# Substitutions in a minibinder against ribonuclease VapC

The binder covers a largely helical surface of the bacterial ribonuclease VapC. One target helix presents leucines, alanines and a threonine, with charged side chains toward one end, and neighboring helices and loops add a hydrophobic patch alongside it. The 93-residue minibinder lies across this surface using its first and third helices.

Target sequence: MTLLLDTSLWIDFTRTRSPSHLKQFIAPFVLDPQAHLAEPVRFELLRSARPEEARLLEAQFATLPSLPTPADLWQQAIALGQACRQIGRTVLSLDLLVAAVALHHDAVLISFDADFDAIASVSELRLNRLVRPYSQTGT

Starting binder: GEEEYRQALIRMVEELMATLDENQPFIHAIKNGGGFIRESEAIMARLKELRGEIRAAKTKEELAEVEKEVIKARVRLRAFLFLVYDRYLAENQ

A model of the two together, with the target as the first chain:
């Protein structure tokens, strides 16, 4: 089963200040042999990384298979955005691009981001929308 | 065909080897990082071994079995590079 990991998982997994239980929760998804990268996710992560962070992120990404960007990515993303608007929802442009890649490849999108709930409601997007675990200490 | 499959697997292994080579400066910069260096050497040795097995495979079925091991090695390298990432950034912030 092909998995596409959304930016929200990567940010929480790689941020040094993330609690260890959150990284442990995310690890099975990142280390799944079926975990895939998509260019919109790579773009979002790398555009704001410092040079050393970008180098190490690129090294990690080189160990992931990539879902090819569809030739009609922009047309698919536009259609998704219009469908969300018809139900009164405005979704971030990058989320529409990620969803379009997942739809094209019939991948399961793994994300913490609730915006994908709206996209899934108007499409065939296969979504595993995760909820971040609470700290065991309650703080 | 079989030969295209073989060449695709070789490219995958060689890209993993190149990725590991490109990160050697970060690996060697880790303080008290003998274990990181040892793991890097073990991963490289495994990748070289797998490349030899790909070259020696006689059928698509044998290639498919080696591919399973290449995928395991790819996950091992990914896990290792996350550890390098965490340690290097922590030491250099």
């Amino acid at each position: 089963m092909t998995l596409l990991l959304d930016t929200s998982l990567w940010i929480d997994f790689t941020r040094t200040r993330s609690p260890s239980h959150l990284k442990q929760f995310i690890a099975p998804f990142v280390l799944d042999p079926q975990a895939h990268l998509a260019e919109p996710v790579r773009f979002e992560l790398l555009r704001s990384a410092r040079p050393e962070e970008a180098r190490l992120l690129e090294a990690q990404f080189a160990t992931l298979p990539s879902l090819p960007t569809p030739a009609d990515l922009w047309q698919q993303a536009i259609a998704l955005g219009q469908a969300c608007r018809q139900i009164g929802r405005t979704v971030l442009s990058l989320d529409l691009l990620v969803a379009a890649v997942a739809l094209h490849h019939d991948a399961v999108l793994i994300s913490f981001d609730a915006d994908f709930d709206a996209i899934a409601s108007v499409s065939e997007l296969r979504l595993n929308r995760l909820v971040r675990p609470y700290s065991q200490t309650g703080t | 065909g079989e030969e295209e499959y073989r060449q695709a697997l070789i490219r995958m292994v060689e890209e993993l080897m190149a990725t590991l080579d490109e990160n050697q400066p970060f690996i060697h910069a880790i303080k008290n990082g003998g274990g990181f260096i040892r793991e890097s050497e073990a991963i490289m040795a495994r990748l070289k071994e797998l490349r030899g097995e790909i070259r020696a495979a006689k059928t698509k079925e044998e290639l498919a079995e080696v591919e399973k091991e290449v995928i395991k090695a790819r996950v091992r390298l990914r896990a290792f590079l996350f550890l390098v990432y965490d340690r290097y950034l922590a030491e250099n912030q």

All structures here are modeled, so every effect on binding is a prediction rather than a measurement. Each variant is made from the incumbent, the best binder so far, and compared with it.

## 1. T to F at position 19

The binder's T19, on helix 1, rests against target A59 and A62. Phenylalanine here is computed to be strongly unfavorable. No reliable bound arrangement emerges, probably because the helices approach too closely to admit a ring.

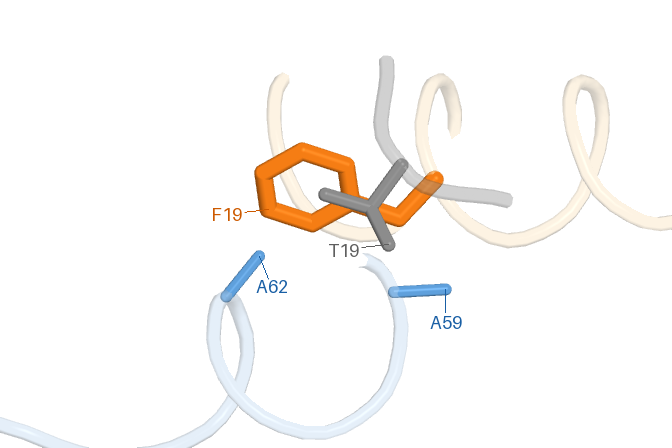
T to F at position 19 beside target A59 and A62, with the old side chain gray, the new one orange and target residues blue. Only one of the repeated predictions is pictured each time, with dashes for its possible hydrogen bonds; some don't hold up in repeat predictions, and the text doesn't count them.

## 2. R to E at position 74

On binder helix 3, R74 lies against target T63 and P65. Glutamate brings a large predicted loss, and the binder's placement becomes uncertain. Either the shorter reach or the reversed charge could be responsible.

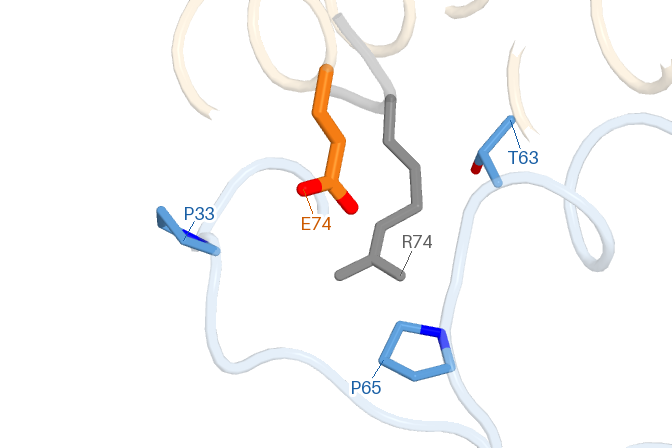
R to E at position 74, with target P33, T63 and P65.

## 3. Y to A at position 88

Binder Y88, late in helix 3, touches target L56. Trimming it to alanine makes no appreciable difference in silico, and the incumbent stays. Alanine has no lasting contact, and the binder also loses T19's contact with target A59 and L81's backbone hydrogen bond to target Q60. The ring seems dispensable in this background.

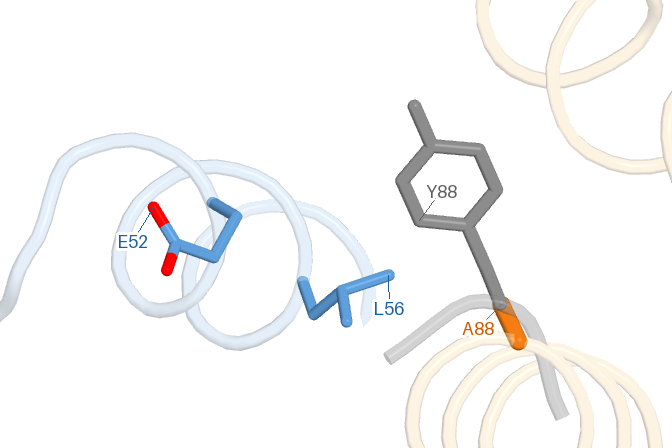
Y to A at position 88, with target E52 and L56.

## 4. R to L at position 74

Leucine replaces the arginine that spans target T63 and P65. This variant underperforms in silico. Leucine keeps T63 but misses P65, and binder L16 loses its own contact with T63. A shorter hydrophobic side chain apparently does only part of arginine's job.

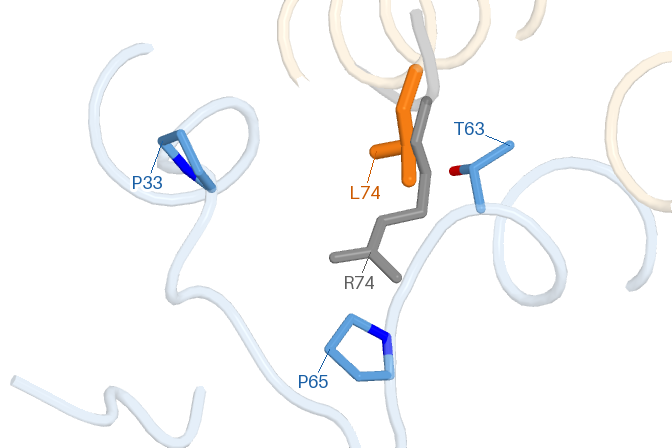
R to L at position 74, near target P33, T63 and P65.

## 5. L to E at position 16 and R to L at position 74

Binder L16 and R74 both meet target T63, and R74 also reaches target P65. Changing both is strongly disfavored by the calculation, which yields no dependable complex. Since the loss exceeds that from L74 alone, E16 appears to add harm, perhaps by putting a charge where leucine was packed.

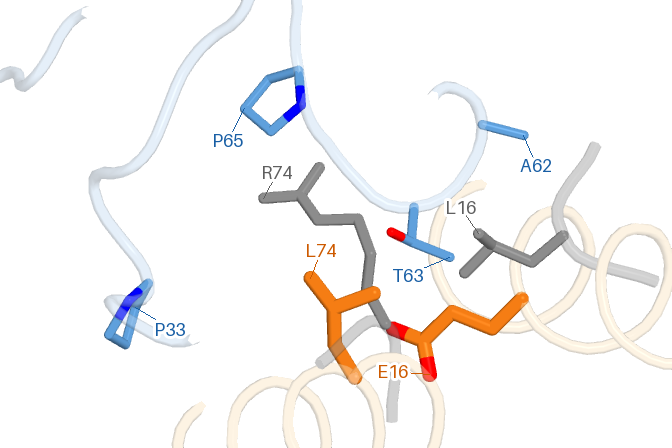
L to E at position 16 and R to L at position 74, with target P33, A62, T63 and P65.

## 6. L to Q at position 77

Binder L77 is another neighbor of target T63. Glutamine leaves predicted binding essentially unchanged and is not carried forward. It still touches T63, suggesting that a flexible polar side chain of similar size can fill this space.

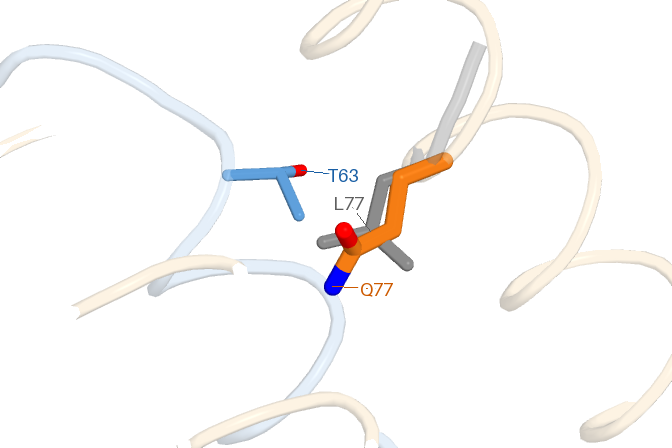
L to Q at position 77, beside target T63.

## 7. Q to A at position 93

The binder's terminal Q93 only grazes target T16. Alanine is computed to be neutral, so the incumbent stands. It makes no persistent contact, and binder L81's backbone hydrogen bond to target Q60 again disappears without evident cost.

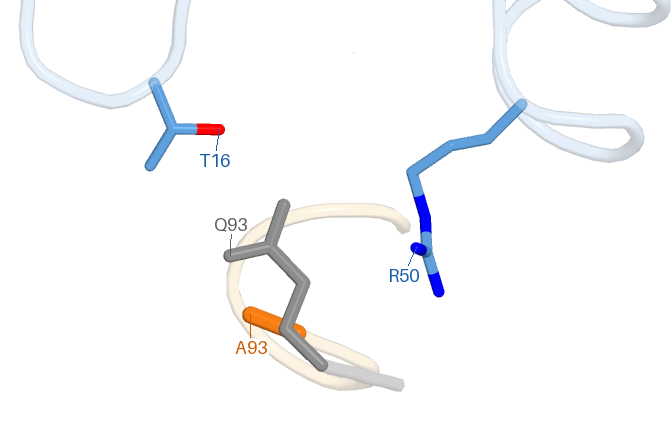
Q to A at position 93, with target T16 and R50.

## 8. L to Y at position 16 and F to D at position 82

Binder L16 touches target T63, while binder F82 sits among target W10, F13, V30 and Q60. Together the substitutions are predicted to diminish binding sharply. The model cannot settle on a docked position. Burying aspartate in a hydrophobic patch is a plausible cause, as is crowding by tyrosine, but this variant cannot separate them.

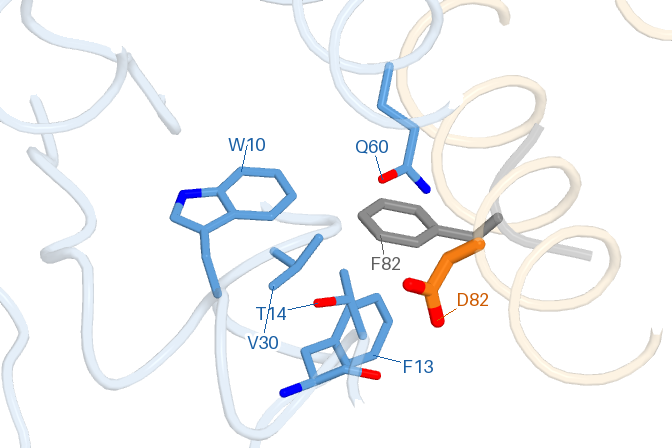
F to D at position 82, among target W10, F13, T14, V30 and Q60.

## 9. N to D at position 23

N23, on binder helix 1, brushes target L56 and A59. Aspartate performs on a par with the incumbent in silico and is not kept. It only skims target R55, L56 and A59, and seems too short to engage them firmly.

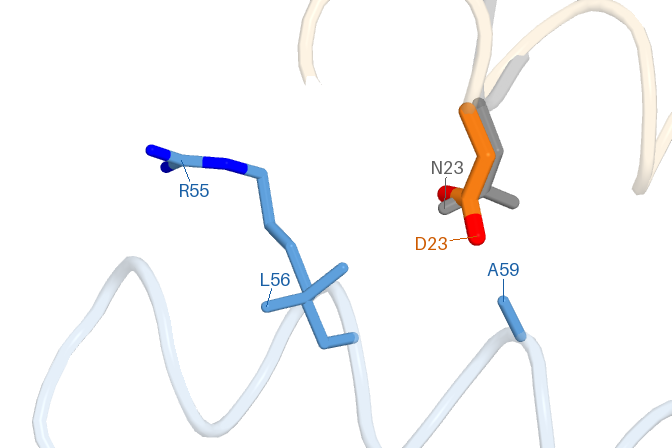
N to D at position 23, facing target R55, L56 and A59.

## 10. E to K at position 15 and F to I at position 82

Binder E15 has no stable partner on the target, whereas F82 contacts target W10, F13, V30 and Q60. The pair is favored by the calculation, and this variant becomes the incumbent.

K15 now rests on target A62, and I82 covers a smaller area, target F13 and Q60. Binder Y85 gains a hydrogen bond to target E53, while L81's backbone bond to target Q60 and D86's salt bridge to target K23 disappear. Lysine may extend the packing of helix 1, or isoleucine may seat helix 3 better, but neither can be credited alone.

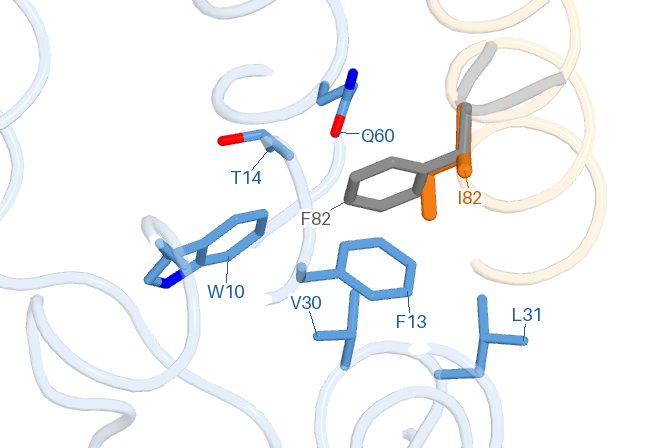
F to I at position 82, among target W10, F13, V30, L31 and Q60.

## 11. Y to Q at position 85

Binder Y85 lies across target T14, E53, L56 and L57 and hydrogen-bonds to E53. With glutamine the prediction hardly moves, and tyrosine stays. Q85 retains L56 and bonds to target Q60. Binder L89 picks up target E53 and binder Q93 bonds to target T16, though Y88 leaves target L56. The new contacts may offset the lost ring.

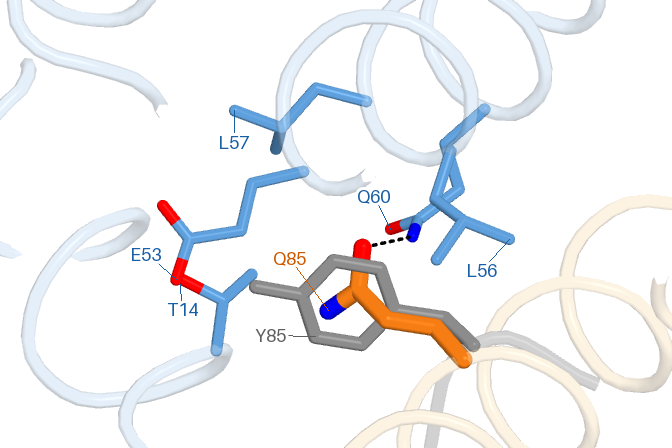
Y to Q at position 85, with target T14, E53, L56, L57 and Q60.

## 12. R to N at position 74

The incumbent's R74 still spans target T63 and P65. Asparagine is computed to be highly unfavorable. It touches T63 and hydrogen-bonds to its backbone, but misses P65, and binder T19 loses target A62. Taken with glutamate and leucine, this suggests a need for length and aliphatic surface that a hydrogen bond does not replace.

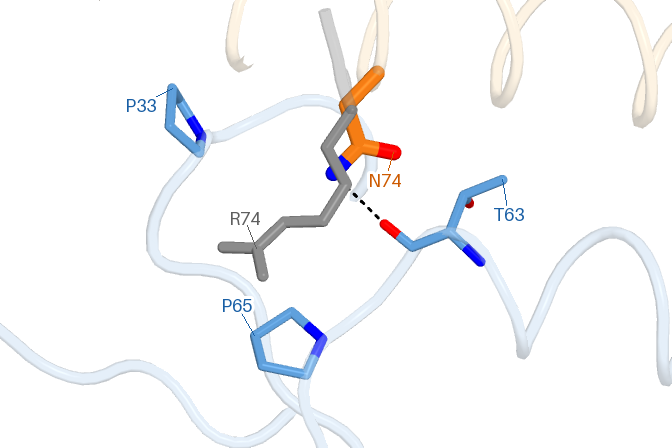
R to N at position 74, near target P33, T63 and P65.

## 13. V to W at position 75 and Y to Q at position 88

Binder V75 sits against target L31 and P33, while Y88 contacts target E52 and L56 and hydrogen-bonds to E52. The combination gives a predicted loss. W75 keeps L31 and bonds to its backbone but loses P33, and Q88 bonds to target R55.

Elsewhere, binder T19 moves from target A62 to T63, R78 gains bonds to target Q60, and binder F26 and L77 lose target L56 and T63, respectively. The binder seems to sit differently, and either substitution could contribute.

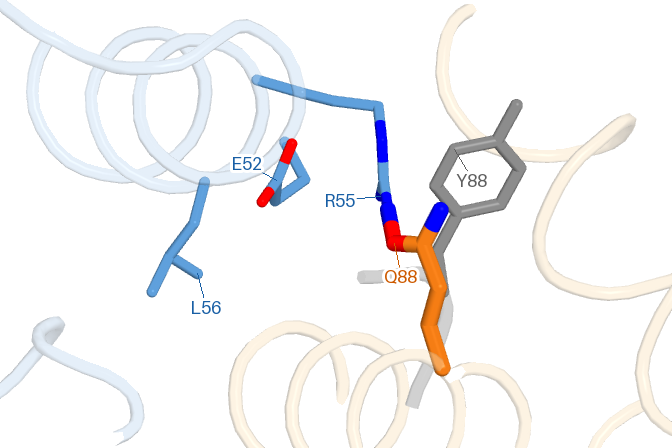
Y to Q at position 88, with target E52, R55 and L56.

## 14. L to F at position 77

Phenylalanine replaces the leucine beside target T63. The substitution is predicted to diminish binding. The ring still meets T63, but along binder helix 3, V75 loses target L31, I82 loses target Q60, and Y85 loses its bond to target E53. Since glutamine is tolerated here, bulk is the likely problem.

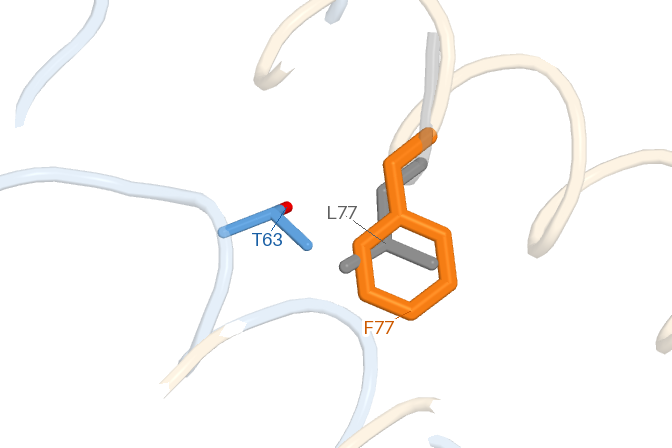
L to F at position 77, beside target T63.

## 15. N to Q at position 23

Binder N23 makes only glancing contact with target R55, L56 and A59. Glutamine is predicted to boost binding and is carried forward in a new incumbent. Q23 settles against L56 and A59 and hydrogen-bonds to the R55 backbone, while binder E22 gains a salt bridge to target R55. The extra methylene probably supplies reach that asparagine and aspartate lack.

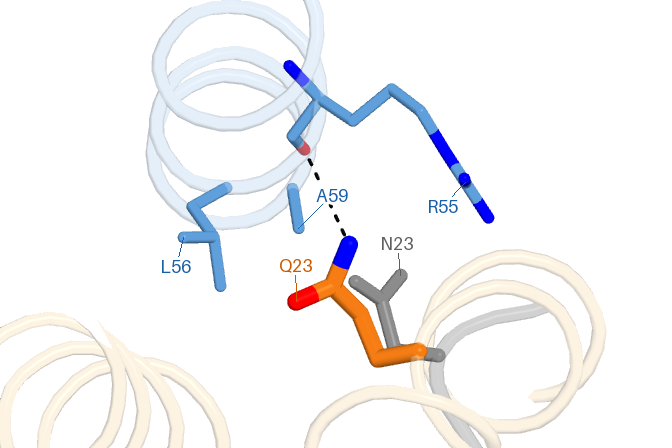
N to Q at position 23, facing target R55, L56 and A59.

## 16. R to I at position 78

Binder R78 hydrogen-bonds to the backbone of target V30, D32 and T63 and to the T63 side chain, while nestling against target V30, L31, T63 and L64. Isoleucine underperforms severely in silico, keeping only the packing against T63 and L64.

Binder R74 gains a bond to the backbone of target P33 and T19 shifts from target A62 to T63, but the binder loses E22's salt bridge and Q23's contact with target L56. The likeliest cause is that isoleucine cannot replace the guanidinium group's hydrogen bonds.

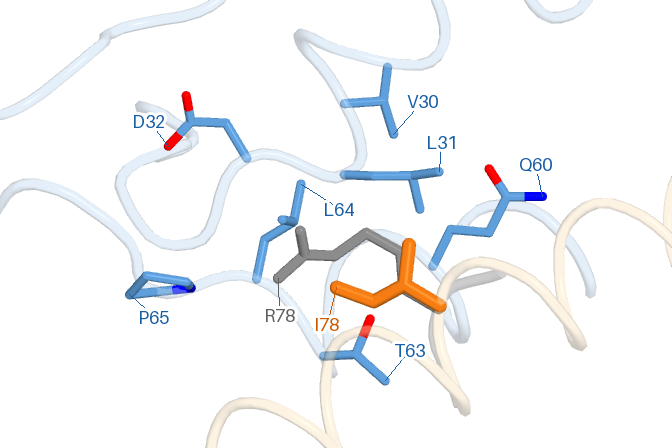
R to I at position 78, among target V30, L31, D32, T63 and L64.

## 17. E to M at position 2 and Q to M at position 23

Binder E2 has no regular target contact, while Q23 touches target L56 and A59 and bonds to the R55 backbone. The calculation is indifferent to the two methionines, and the incumbent remains. M2 likewise finds no steady partner. M23 keeps the packing, but the backbone bond and binder E22's salt bridge are gone. Reach may therefore matter more than polarity at position 23, though M23 is not tested alone.

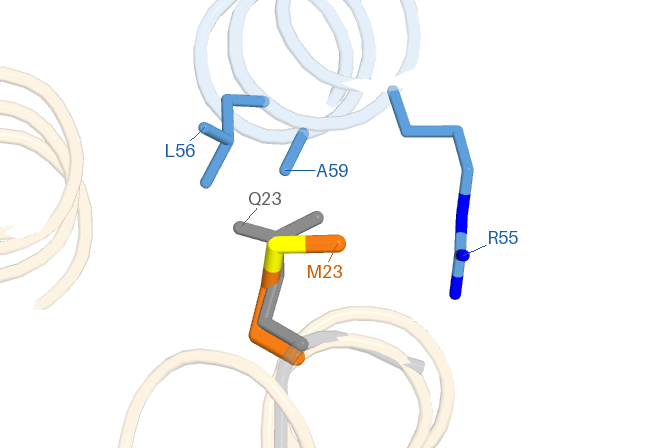
Q to M at position 23, facing target R55, L56 and A59.

## What VapC wants from a binder

The best design overall is variant 15, which carries E to K at position 15, N to Q at position 23 and F to I at position 82. It far outperforms the start in silico, and its interface is modeled with confidence.

Final binder: GEEEYRQALIRMVEKLMATLDEQQPFIHAIKNGGGFIRESEAIMARLKELRGEIRAAKTKEELAEVEKEVIKARVRLRAFLILVYDRYLAENQ

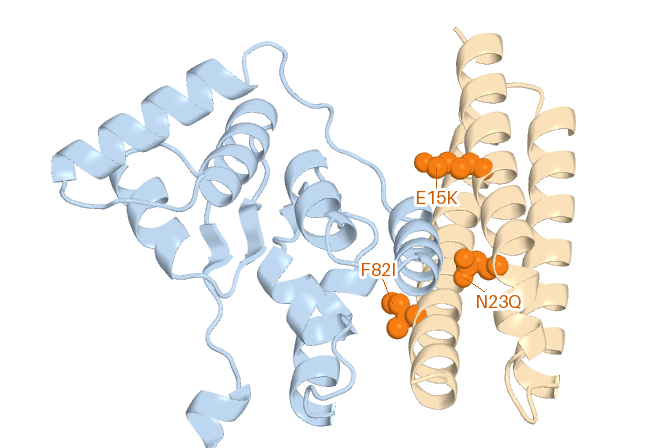
The final complex, with the target pale blue, the binder pale orange and the side chains that differ from the start as orange spheres.

The predictions favor two arginines on binder helix 3: R78 to hydrogen-bond to the target backbone, and R74 to span target T63 and P65. They also favor a hydrophobic residue at position 82 against target F13, with isoleucine preferred when paired with lysine at position 15. On helix 1, they favor a small side chain at 19 opposite the target's alanines, leucine kept at 16, and enough length at 23 to reach target L56 and A59.

Binder positions 85, 88 and 93 each tolerate a smaller residue, and position 77 accepts glutamine. The calculations argue against aromatic bulk at 19 or 77 and against shortening either arginine. Acidic residues at 16 or 82, tyrosine at 16 and tryptophan at 75 also look risky, although that evidence comes only from paired substitutions.